# Fitting a minibinder to an L7/L12 domain protein

Oily side chains lie among charged ones at this helical site, so a binder must cover the former without burying the latter unpaired. The target was a ribosomal protein L7/L12 C-terminal domain-containing protein from unclassified Caudoviricetes, possibly just one domain of it. The binder had 63 residues and two helices. All structures and outcomes came from computed models scored at the interface, and none was measured.

Target sequence: MSVSRKQIKKAIHRLRVDGKTPNEVIEFIMNKLCENVSKNESQKFQEEYQRAIKVDTSKLSGLMNGVTFNTGNGLLIKRTYNVLCHNFKTLTKTEFPLSYEDTNEMIKVLRDRNRLQAVKLVKINSGLGLRESKDIIDEIFPYV

Starting binder: QRERERERERERLIAIASFLKDKAEAHHEQRLNRARAAGASDEELRRIRRDYLEIVELIPFLV

Backbone model:
């Protein structure tokens, strides 16, 4: 009987995390991800991490209250974007993580009915995780 | 109370694991693209993949 390379790798990884707290494993992974990137990329990554662990998007009902689109181009006007930001802050206790321009880029993609691409754009531009990005899109998309 | 705290900690760790996985994938793709543009050898590309797997194979142990 032989042990597969996959089984050996799993055993090695278990030994590496044995006796470590989840926070110690997180710190190890964060450090590894920063080793091969520039100082600016490392700082941006750390800022995105801090946003991701603070944002609670489980309760976004009401996010779109008072939010309307320009009838000519289907995008947000600046005042309506400010309403969206206020609603998000009220619901999550954190700042809305997309600029006016990035929000309208996401809306353009949703108007093309490309939900998956819109989720990817939110993730990229905000630094949020996949779940949080999906939660935002799922609340906004019905109104686009 | 202690059960609620364990549940919130688990939810936090799941969210962090998802974030780290997404970032590791994005960083890996960027690293591969740069290495290929620089004419990296097959051995260098295998090392880049090994470094990625070291990270992503640790992530499930957070939950």
């Amino acid at each position: 009987m032989s042990v597969s390379r996959k089984q050996i790798k799993k055993a090695i990884h278990r030994l590496r995390v044995d006796g470590k707290t989840p926070n110690e494993v997180i710190e190890f992974i964060m450090n590894k991800l920063c080793e091969n990137v520039s100082k600016n990329e490392s700082q941006k990554f750390q800022e995105e991490y801090q946003r991701a662990i603070k944002v609670d998007t489980s309760k976004l009902s009401g996010l779109m209250n008072g939010v309307t689109f320009n009838t000519g181009n289907g995008l947000l006007i600046k005042r309506t974007y400010n309403v969206l930001c206020h609603n998000f802050k009220t619901l999550t206790k954190t700042e809305f993580p997309l600029s006016y321009e990035d929000t309208n880029e996401m809306i353009k993609v949703l108007r093309d009915r490309n939900r998956l691409q819109a989720v990817k754009l939110v993730k990229i531009n905000s630094g949020l995780g996949l779940r949080e990005s999906k939660d935002i899109i799922d609340e906004i998309f019905p109104y686009v | 109370q202690r059960e609620r705290e364990r549940e919130r900690e688990r939810e936090r760790l799941i969210a962090i694991a998802s974030f780290l996985k997404d970032k590791a994938e994005a960083h890996h793709e960027q690293r591969l693209n740069r290495a290929r543009a620089a004419g990296a050898s097959d051995e260098e590309l295998r090392r880049i993949r090994r470094d990625y797997l070291e990270i992503v194979e640790l992530i499930p142990f957070l939950v």

Each step edited the best design so far and was compared with it.

## Step 1: p.Ala15Arg

Binder Ala15, in the first helix, had no consistent partner. With arginine, the design was predicted to bind better, and the edit was kept. Arg15 reached target Glu132, while binder Phe19 gained target Gly127. The longer, positive side chain probably suited this acidic neighbor.

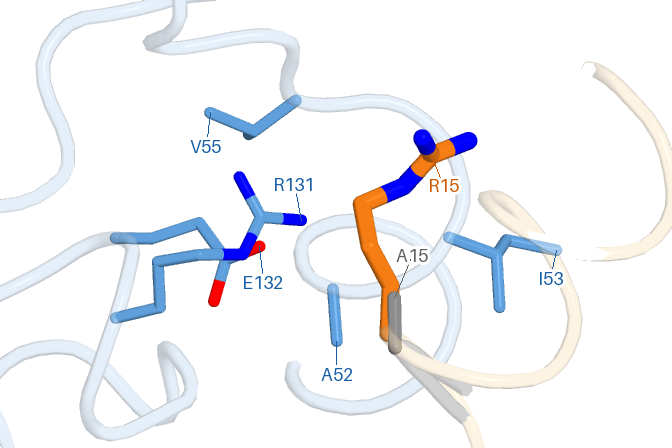
p.Ala15Arg near target Ile53 and Glu132, with the old side chain gray, the new one orange and target residues blue. These views use one predicted model apiece and draw its polar contacts as dashes; only those that persist from model to model count as bonds in the text.

## Step 2: p.Phe61Tyr

Binder Phe61, in the second helix, touched target Val17. Tyrosine left predicted binding about level and was not adopted. It retained Val17 and added target Arg14, suggesting room for a hydroxyl but little need for one.

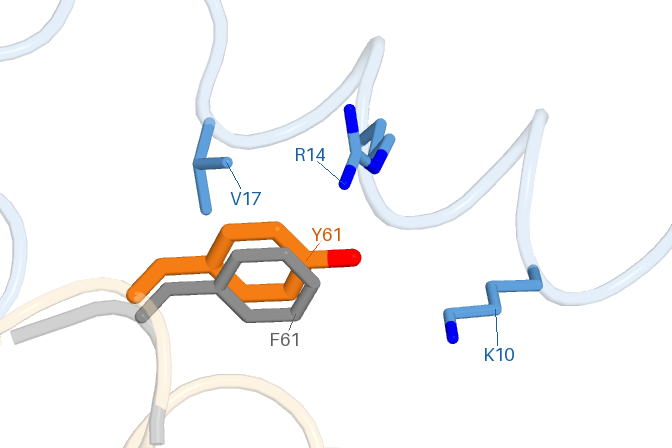
p.Phe61Tyr beside target Arg14 and Val17.

## Step 3: p.Ser18Pro and p.Phe19Asp

Binder Ser18 grazed target Gly129 and Leu130, while Phe19 nestled among target Phe45, Glu48, Tyr49, Ala52 and Gly127. The pair was far inferior by the score and was dropped. The binder could not be placed reliably. Proline might have disrupted the helix, or aspartate might have put charge in a largely nonpolar pocket.

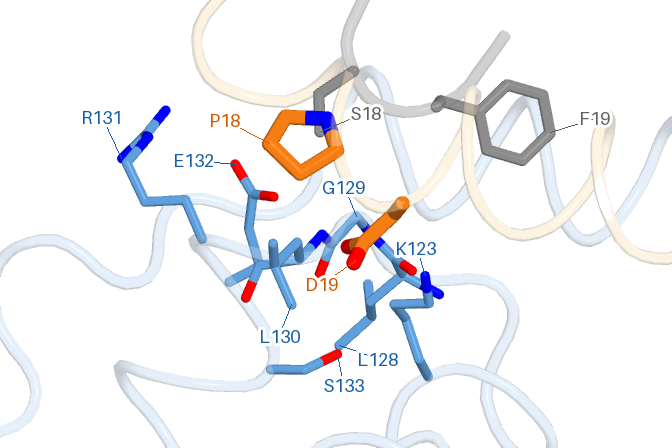
p.Ser18Pro and p.Phe19Asp near target Gly129 and Leu130.

## Step 4: p.Lys23Leu and p.Glu57Asp

Binder Lys23 lay against target Phe45 and formed a salt bridge with target Glu48; binder Glu57 had no regular contact. Together, the edits were predicted to impair binding severely and were discarded. The binder moved, with Leu23 meeting target Met30, Leu33 and Phe45, and Asp57 pairing with target Lys9. Losing the Glu48 bridge and some first-helix packing may have outweighed these gains.

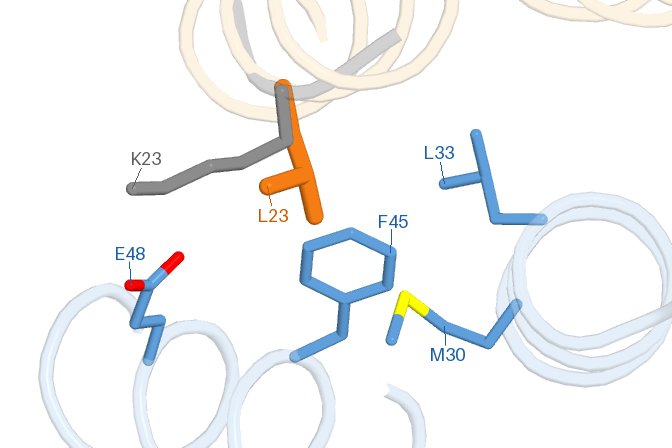
p.Lys23Leu among target Met30, Leu33, Phe45 and Glu48.

## Step 5: p.Leu62Ile

Binder Leu62 covered target Pro22, Val25 and Ile26. Isoleucine was roughly equal by the score, so leucine stayed. Ile62 lost Pro22 but held the other two, which apparently sufficed.

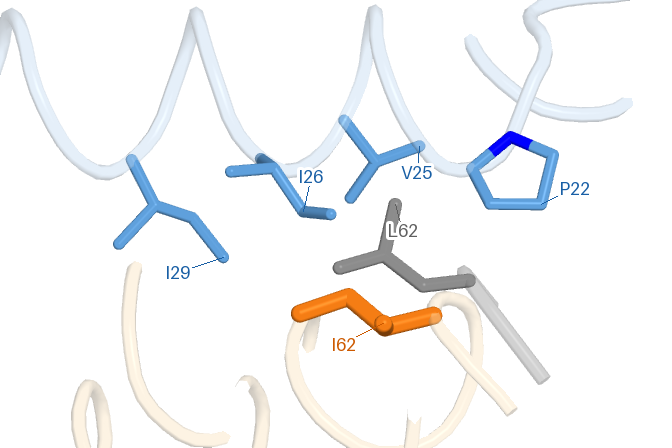
p.Leu62Ile against target Pro22, Val25 and Ile26.

## Step 6: p.Glu57Ala and p.Pro60Glu

Neither binder Glu57 nor Pro60 had a lasting partner. The double edit was predicted to improve binding and was carried forward. The binder repositioned: Ala57 met target Ile8, and Glu60 touched target Ser2 and hydrogen-bonded to the backbone of target Val3, although binder Arg15 left target Glu132. A smaller residue at 57 may have allowed a closer approach, or removing proline may have steadied the helix.

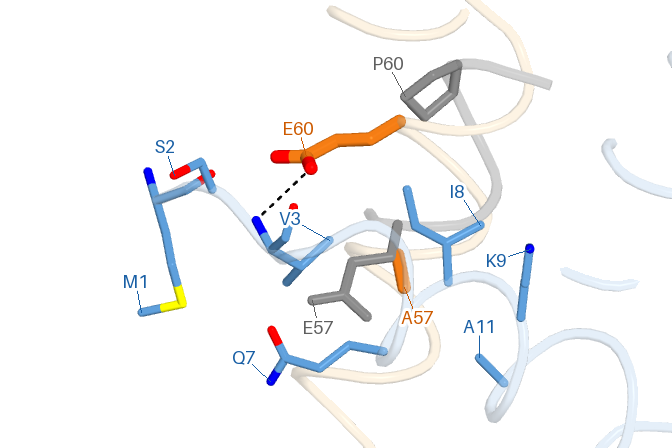
p.Glu57Ala and p.Pro60Glu near target Ser2, Val3 and Ile8.

## Step 7: p.Phe19His

Binder Phe19 sat among target Phe45, Glu48, Tyr49 and Ala52. The histidine variant was predicted to bind worse and was set aside. Only Tyr49 and Ala52 remained in reach, so the smaller, more polar ring probably filled the pocket less well.

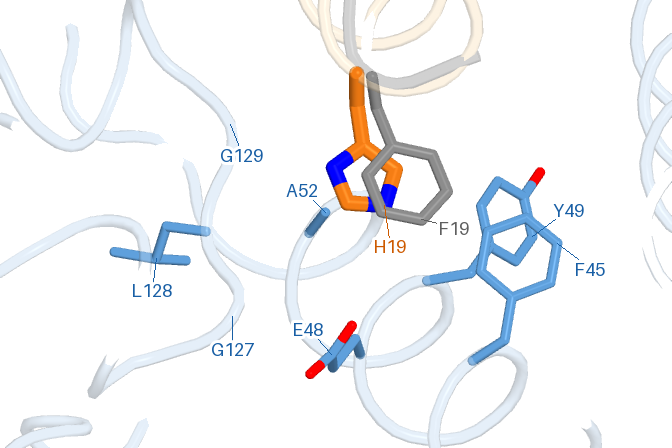
p.Phe19His among target Phe45, Glu48, Tyr49 and Ala52.

## Step 8: p.Ile16Leu and p.Leu20Tyr

Binder Ile16 contacted target Ile26, Tyr49 and Ile53, and binder Leu20 contacted target Ile26 and Ile29. This variant was predicted to bind far worse and was abandoned. No trustworthy binding arrangement emerged. Tyrosine may have been too bulky for this hydrophobic patch, though leucine's different branching could also have mattered.

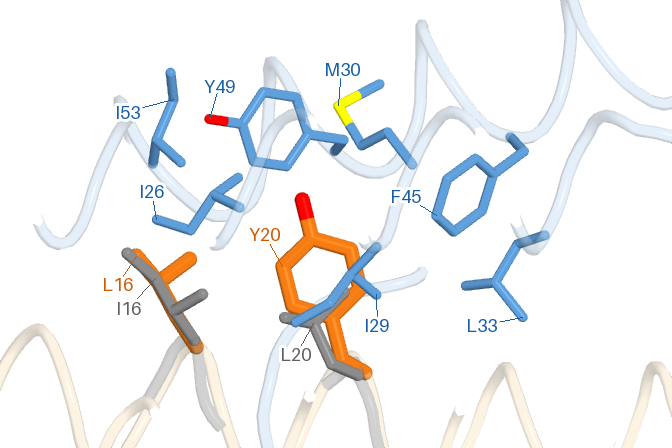
p.Ile16Leu and p.Leu20Tyr by target Ile26, Ile29, Tyr49 and Ile53.

## Step 9: p.Leu62Tyr

Binder Leu62 still rested on target Pro22, Val25 and Ile26. Tyrosine was inferior by the score and was not kept. It touched target Ile12 and Val25 instead, and binder Arg12 lost its hydrogen bond to target Asn23. The ring seemed too large for a spot that accepted leucine and isoleucine.

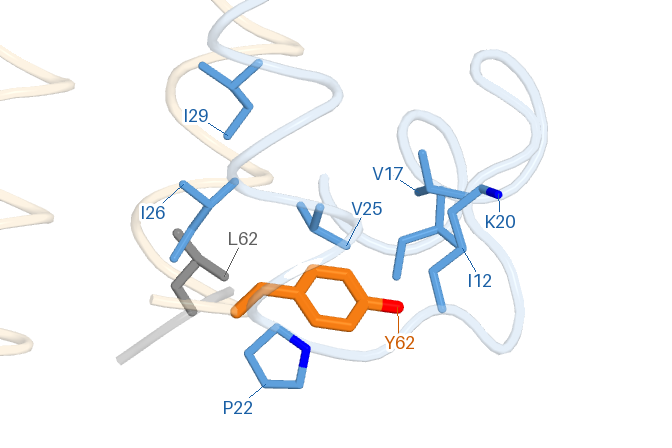
p.Leu62Tyr near target Ile12, Pro22, Val25 and Ile26.

## Step 10: p.Lys23Gln and p.Glu54Arg

Binder Lys23 formed a salt bridge with target Glu48, and binder Glu54 formed one with target Arg14 while touching target Ala11. The edits were predicted to impair binding and were dropped. Gln23 kept only its packing against target Phe45, and Arg54 brought positive charge up to Arg14. Either lost bridge, or the new repulsion, could have been responsible.

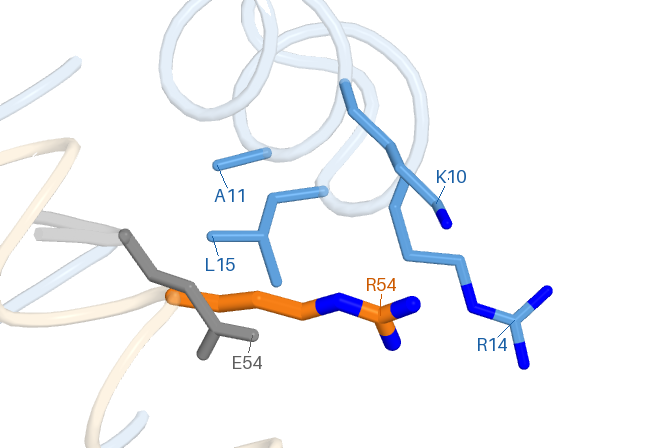
p.Glu54Arg beside target Ala11 and Arg14.

## Step 11: p.Ala57Arg

Binder Ala57 touched target Ile8. With arginine, the design was predicted to bind worse, so alanine remained. Arg57 found no stable partner, the binder shifted, and its Glu60 lost the hydrogen bond to target Val3. A long, positive side chain probably fitted poorly against this lysine- and arginine-rich helix.

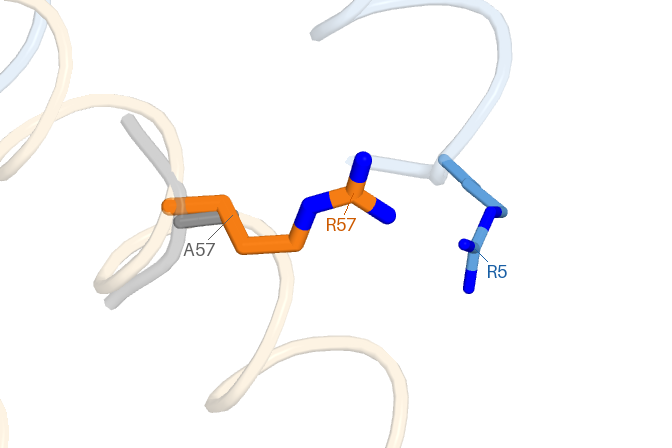
p.Ala57Arg with target Arg5.

## Step 12: p.His27Arg

Binder His27 leaned on target Leu33. Arginine made little difference to predicted binding and was not retained. It kept Leu33 and hydrogen-bonded to the backbone of target Lys32, a gain perhaps offset by binder Ala24 losing Leu33.

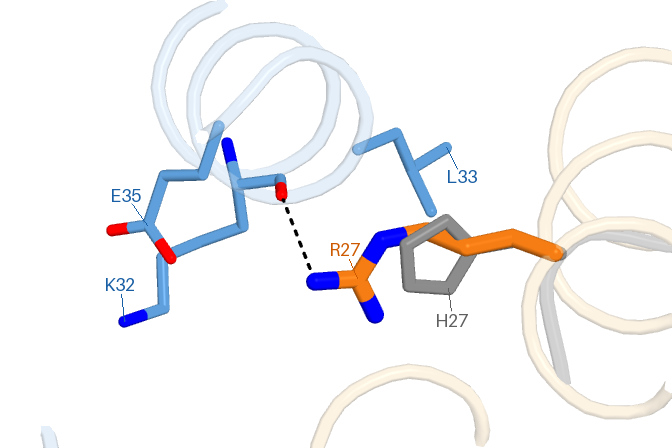
p.His27Arg near target Lys32 and Leu33.

## Step 13: p.Phe19Tyr

Binder Phe19 occupied the pocket of target Phe45, Glu48, Tyr49 and Ala52. Tyrosine proved inferior by the score and was discarded. It preserved those contacts and hydrogen-bonded to the Tyr49 backbone, but binder Ile16 lost Tyr49. As with histidine, a more polar ring seemed to suit the pocket less.

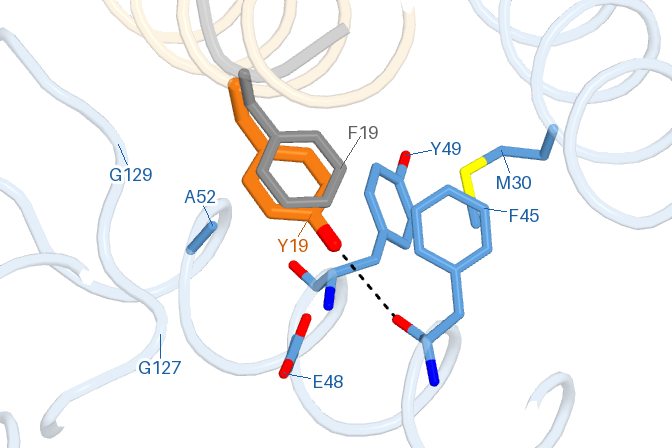
p.Phe19Tyr among target Phe45, Glu48, Tyr49 and Ala52.

## Step 14: p.Leu58Gly

Binder Leu58 contacted target Ile12, Leu15, Val17, Phe28 and Ile29. Glycine was superior by the score and joined the best design so far. Gly58 only brushed the target, but binder Leu13 reached target Pro22, Leu53 reached target Val3, and Glu60 formed a salt bridge with target Arg5. Binder Arg50 also left the like-charged target Arg14. Glycine usually costs both packing and helix stability, but here removing bulk may have let the helix settle more favorably.

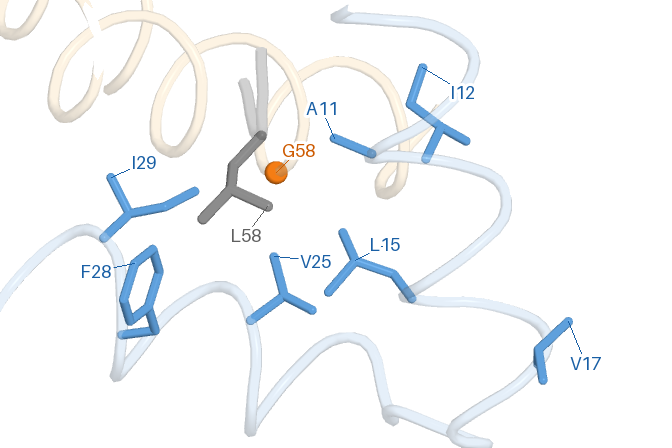
p.Leu58Gly facing target Ile12, Leu15, Val17, Phe28 and Ile29.

## Step 15: p.Leu53Gln and p.Phe61Tyr

Binder Leu53 touched target Val3, Gln7 and Ile8, and Phe61 now lay among target Ile12, Leu15, Arg16, Lys20 and Val25. Predicted binding was essentially unchanged, and neither edit was kept. Gln53 lost Gln7, Tyr61 traded Ile12 for a hydrogen bond to the Lys20 backbone, and binder Asp22 lost its salt bridge to target Lys123. Gains and losses may have cancelled.

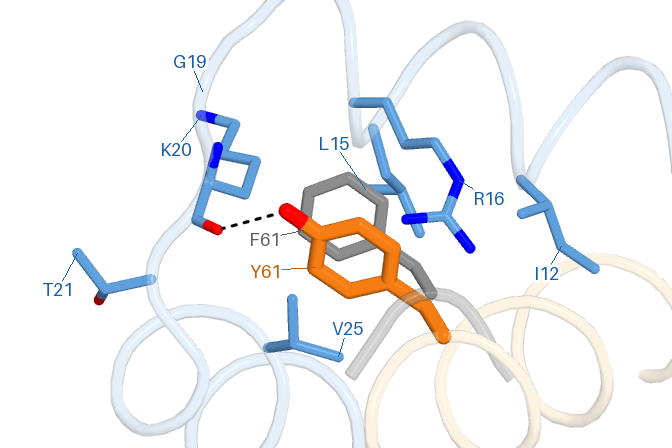
p.Phe61Tyr among target Ile12, Leu15, Arg16, Lys20 and Val25.

## Step 16: p.His27Arg

Binder His27 still touched target Leu33, now in a design carrying Gly58. Arginine was predicted to impair binding greatly and was dropped. It kept Leu33 without the hydrogen bond seen in step 12. The contacts did not explain so large a loss, but the edit's effect evidently depended on the surrounding design.

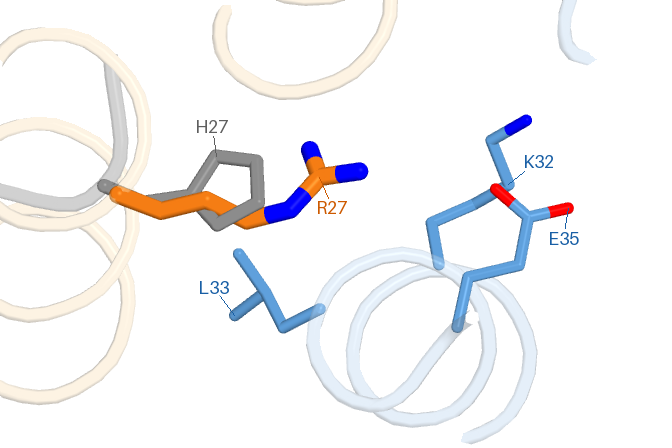
p.His27Arg beside target Lys32, Leu33 and Glu35.

## Step 17: p.Phe61Val

Binder Phe61 spanned target Ile12, Leu15, Arg16, Lys20 and Val25. The valine variant was predicted to bind worse and went no further. Val61 reached only Ile12, and binder Arg15 lost a hydrogen bond to the backbone of target Ile53. Valine was probably too small to replace the ring.

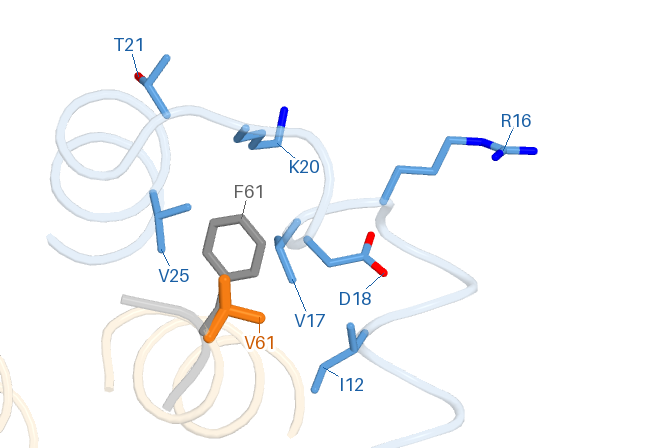
p.Phe61Val near target Ile12, Arg16, Lys20 and Val25.

## Step 18: p.Ile16Val

Binder Ile16 rested against target Ile26, Tyr49 and Ile53. Valine was comparable by the score, and isoleucine stayed. The same partners remained in contact, suggesting that the extra carbon added little.

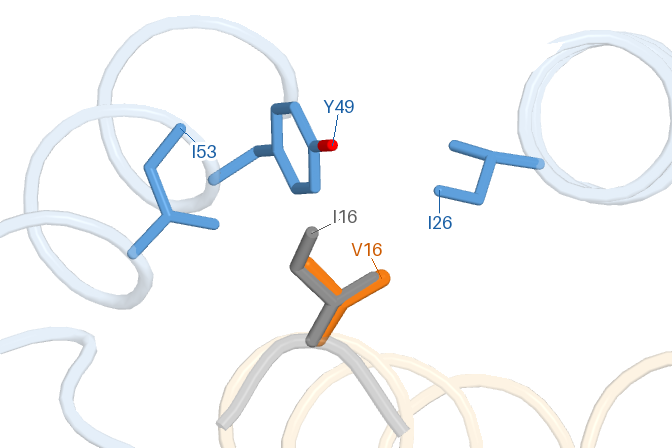
p.Ile16Val against target Ile26, Tyr49 and Ile53.

## Step 19: p.Leu53Ile and p.Ala57Leu

Binder Leu53 contacted target Val3, Gln7 and Ile8, while Ala57 faced target Ala11. The pair was predicted to bind much worse and was discarded. The binder was displaced: Ile53 had no persistent partner, Leu57 only skimmed target Lys9, and the salt bridges to target Arg5 and Lys123 disappeared. Crowding at 57 would fit step 11, though the edit at 53 could have contributed.

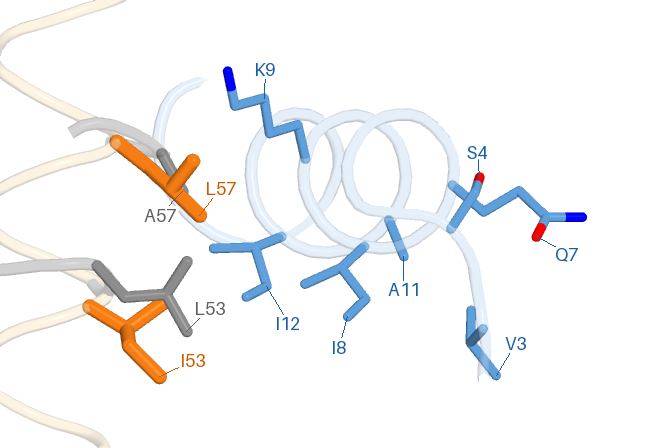
p.Leu53Ile and p.Ala57Leu near target Val3, Gln7, Ile8 and Ala11.

## What this target wants from a binder

The best design came from step 14 and carried p.Ala15Arg, p.Glu57Ala, p.Leu58Gly and p.Pro60Glu. It was predicted to bind far better than the starting binder, with a confidently modelled interface.

Final binder: QRERERERERERLIRIASFLKDKAEAHHEQRLNRARAAGASDEELRRIRRDYLEIVAGIEFLV

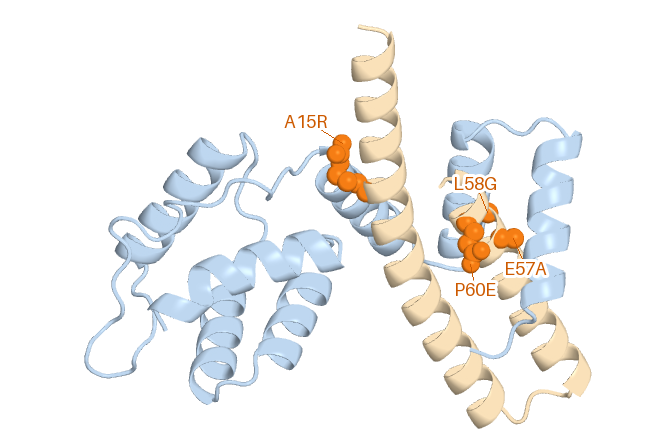
The final complex, with the target pale blue, the binder pale orange and side chains changed from the start as orange spheres.

On the binder's first helix, the predictions favored phenylalanine at 19, against target Phe45 and Tyr49, and isoleucine or valine at 16, beside Leu20. Arginine was preferred to alanine at 15, where it finally hydrogen-bonded to the backbone of target Ile53.

On the second helix, they favored small residues at 57 and 58, an aromatic ring at 61, and leucine or isoleucine at 62. Around this packing, the best model paired binder Asp22, Lys23, Asp51 and Glu60 with target Lys123, Glu48, Lys32 and Arg5, respectively, although no single edit isolated the value of these bridges.

The predictions argued against polar rings at binder position 19, arginine at 57, valine at 61, tyrosine at 62 and, with Gly58 present, arginine at 27. Proline at 18, aspartate at 19, tyrosine at 20, leucine at 57, loss of Lys23 and charge reversal at 54 were also suspect, but were tried only in pairs of edits.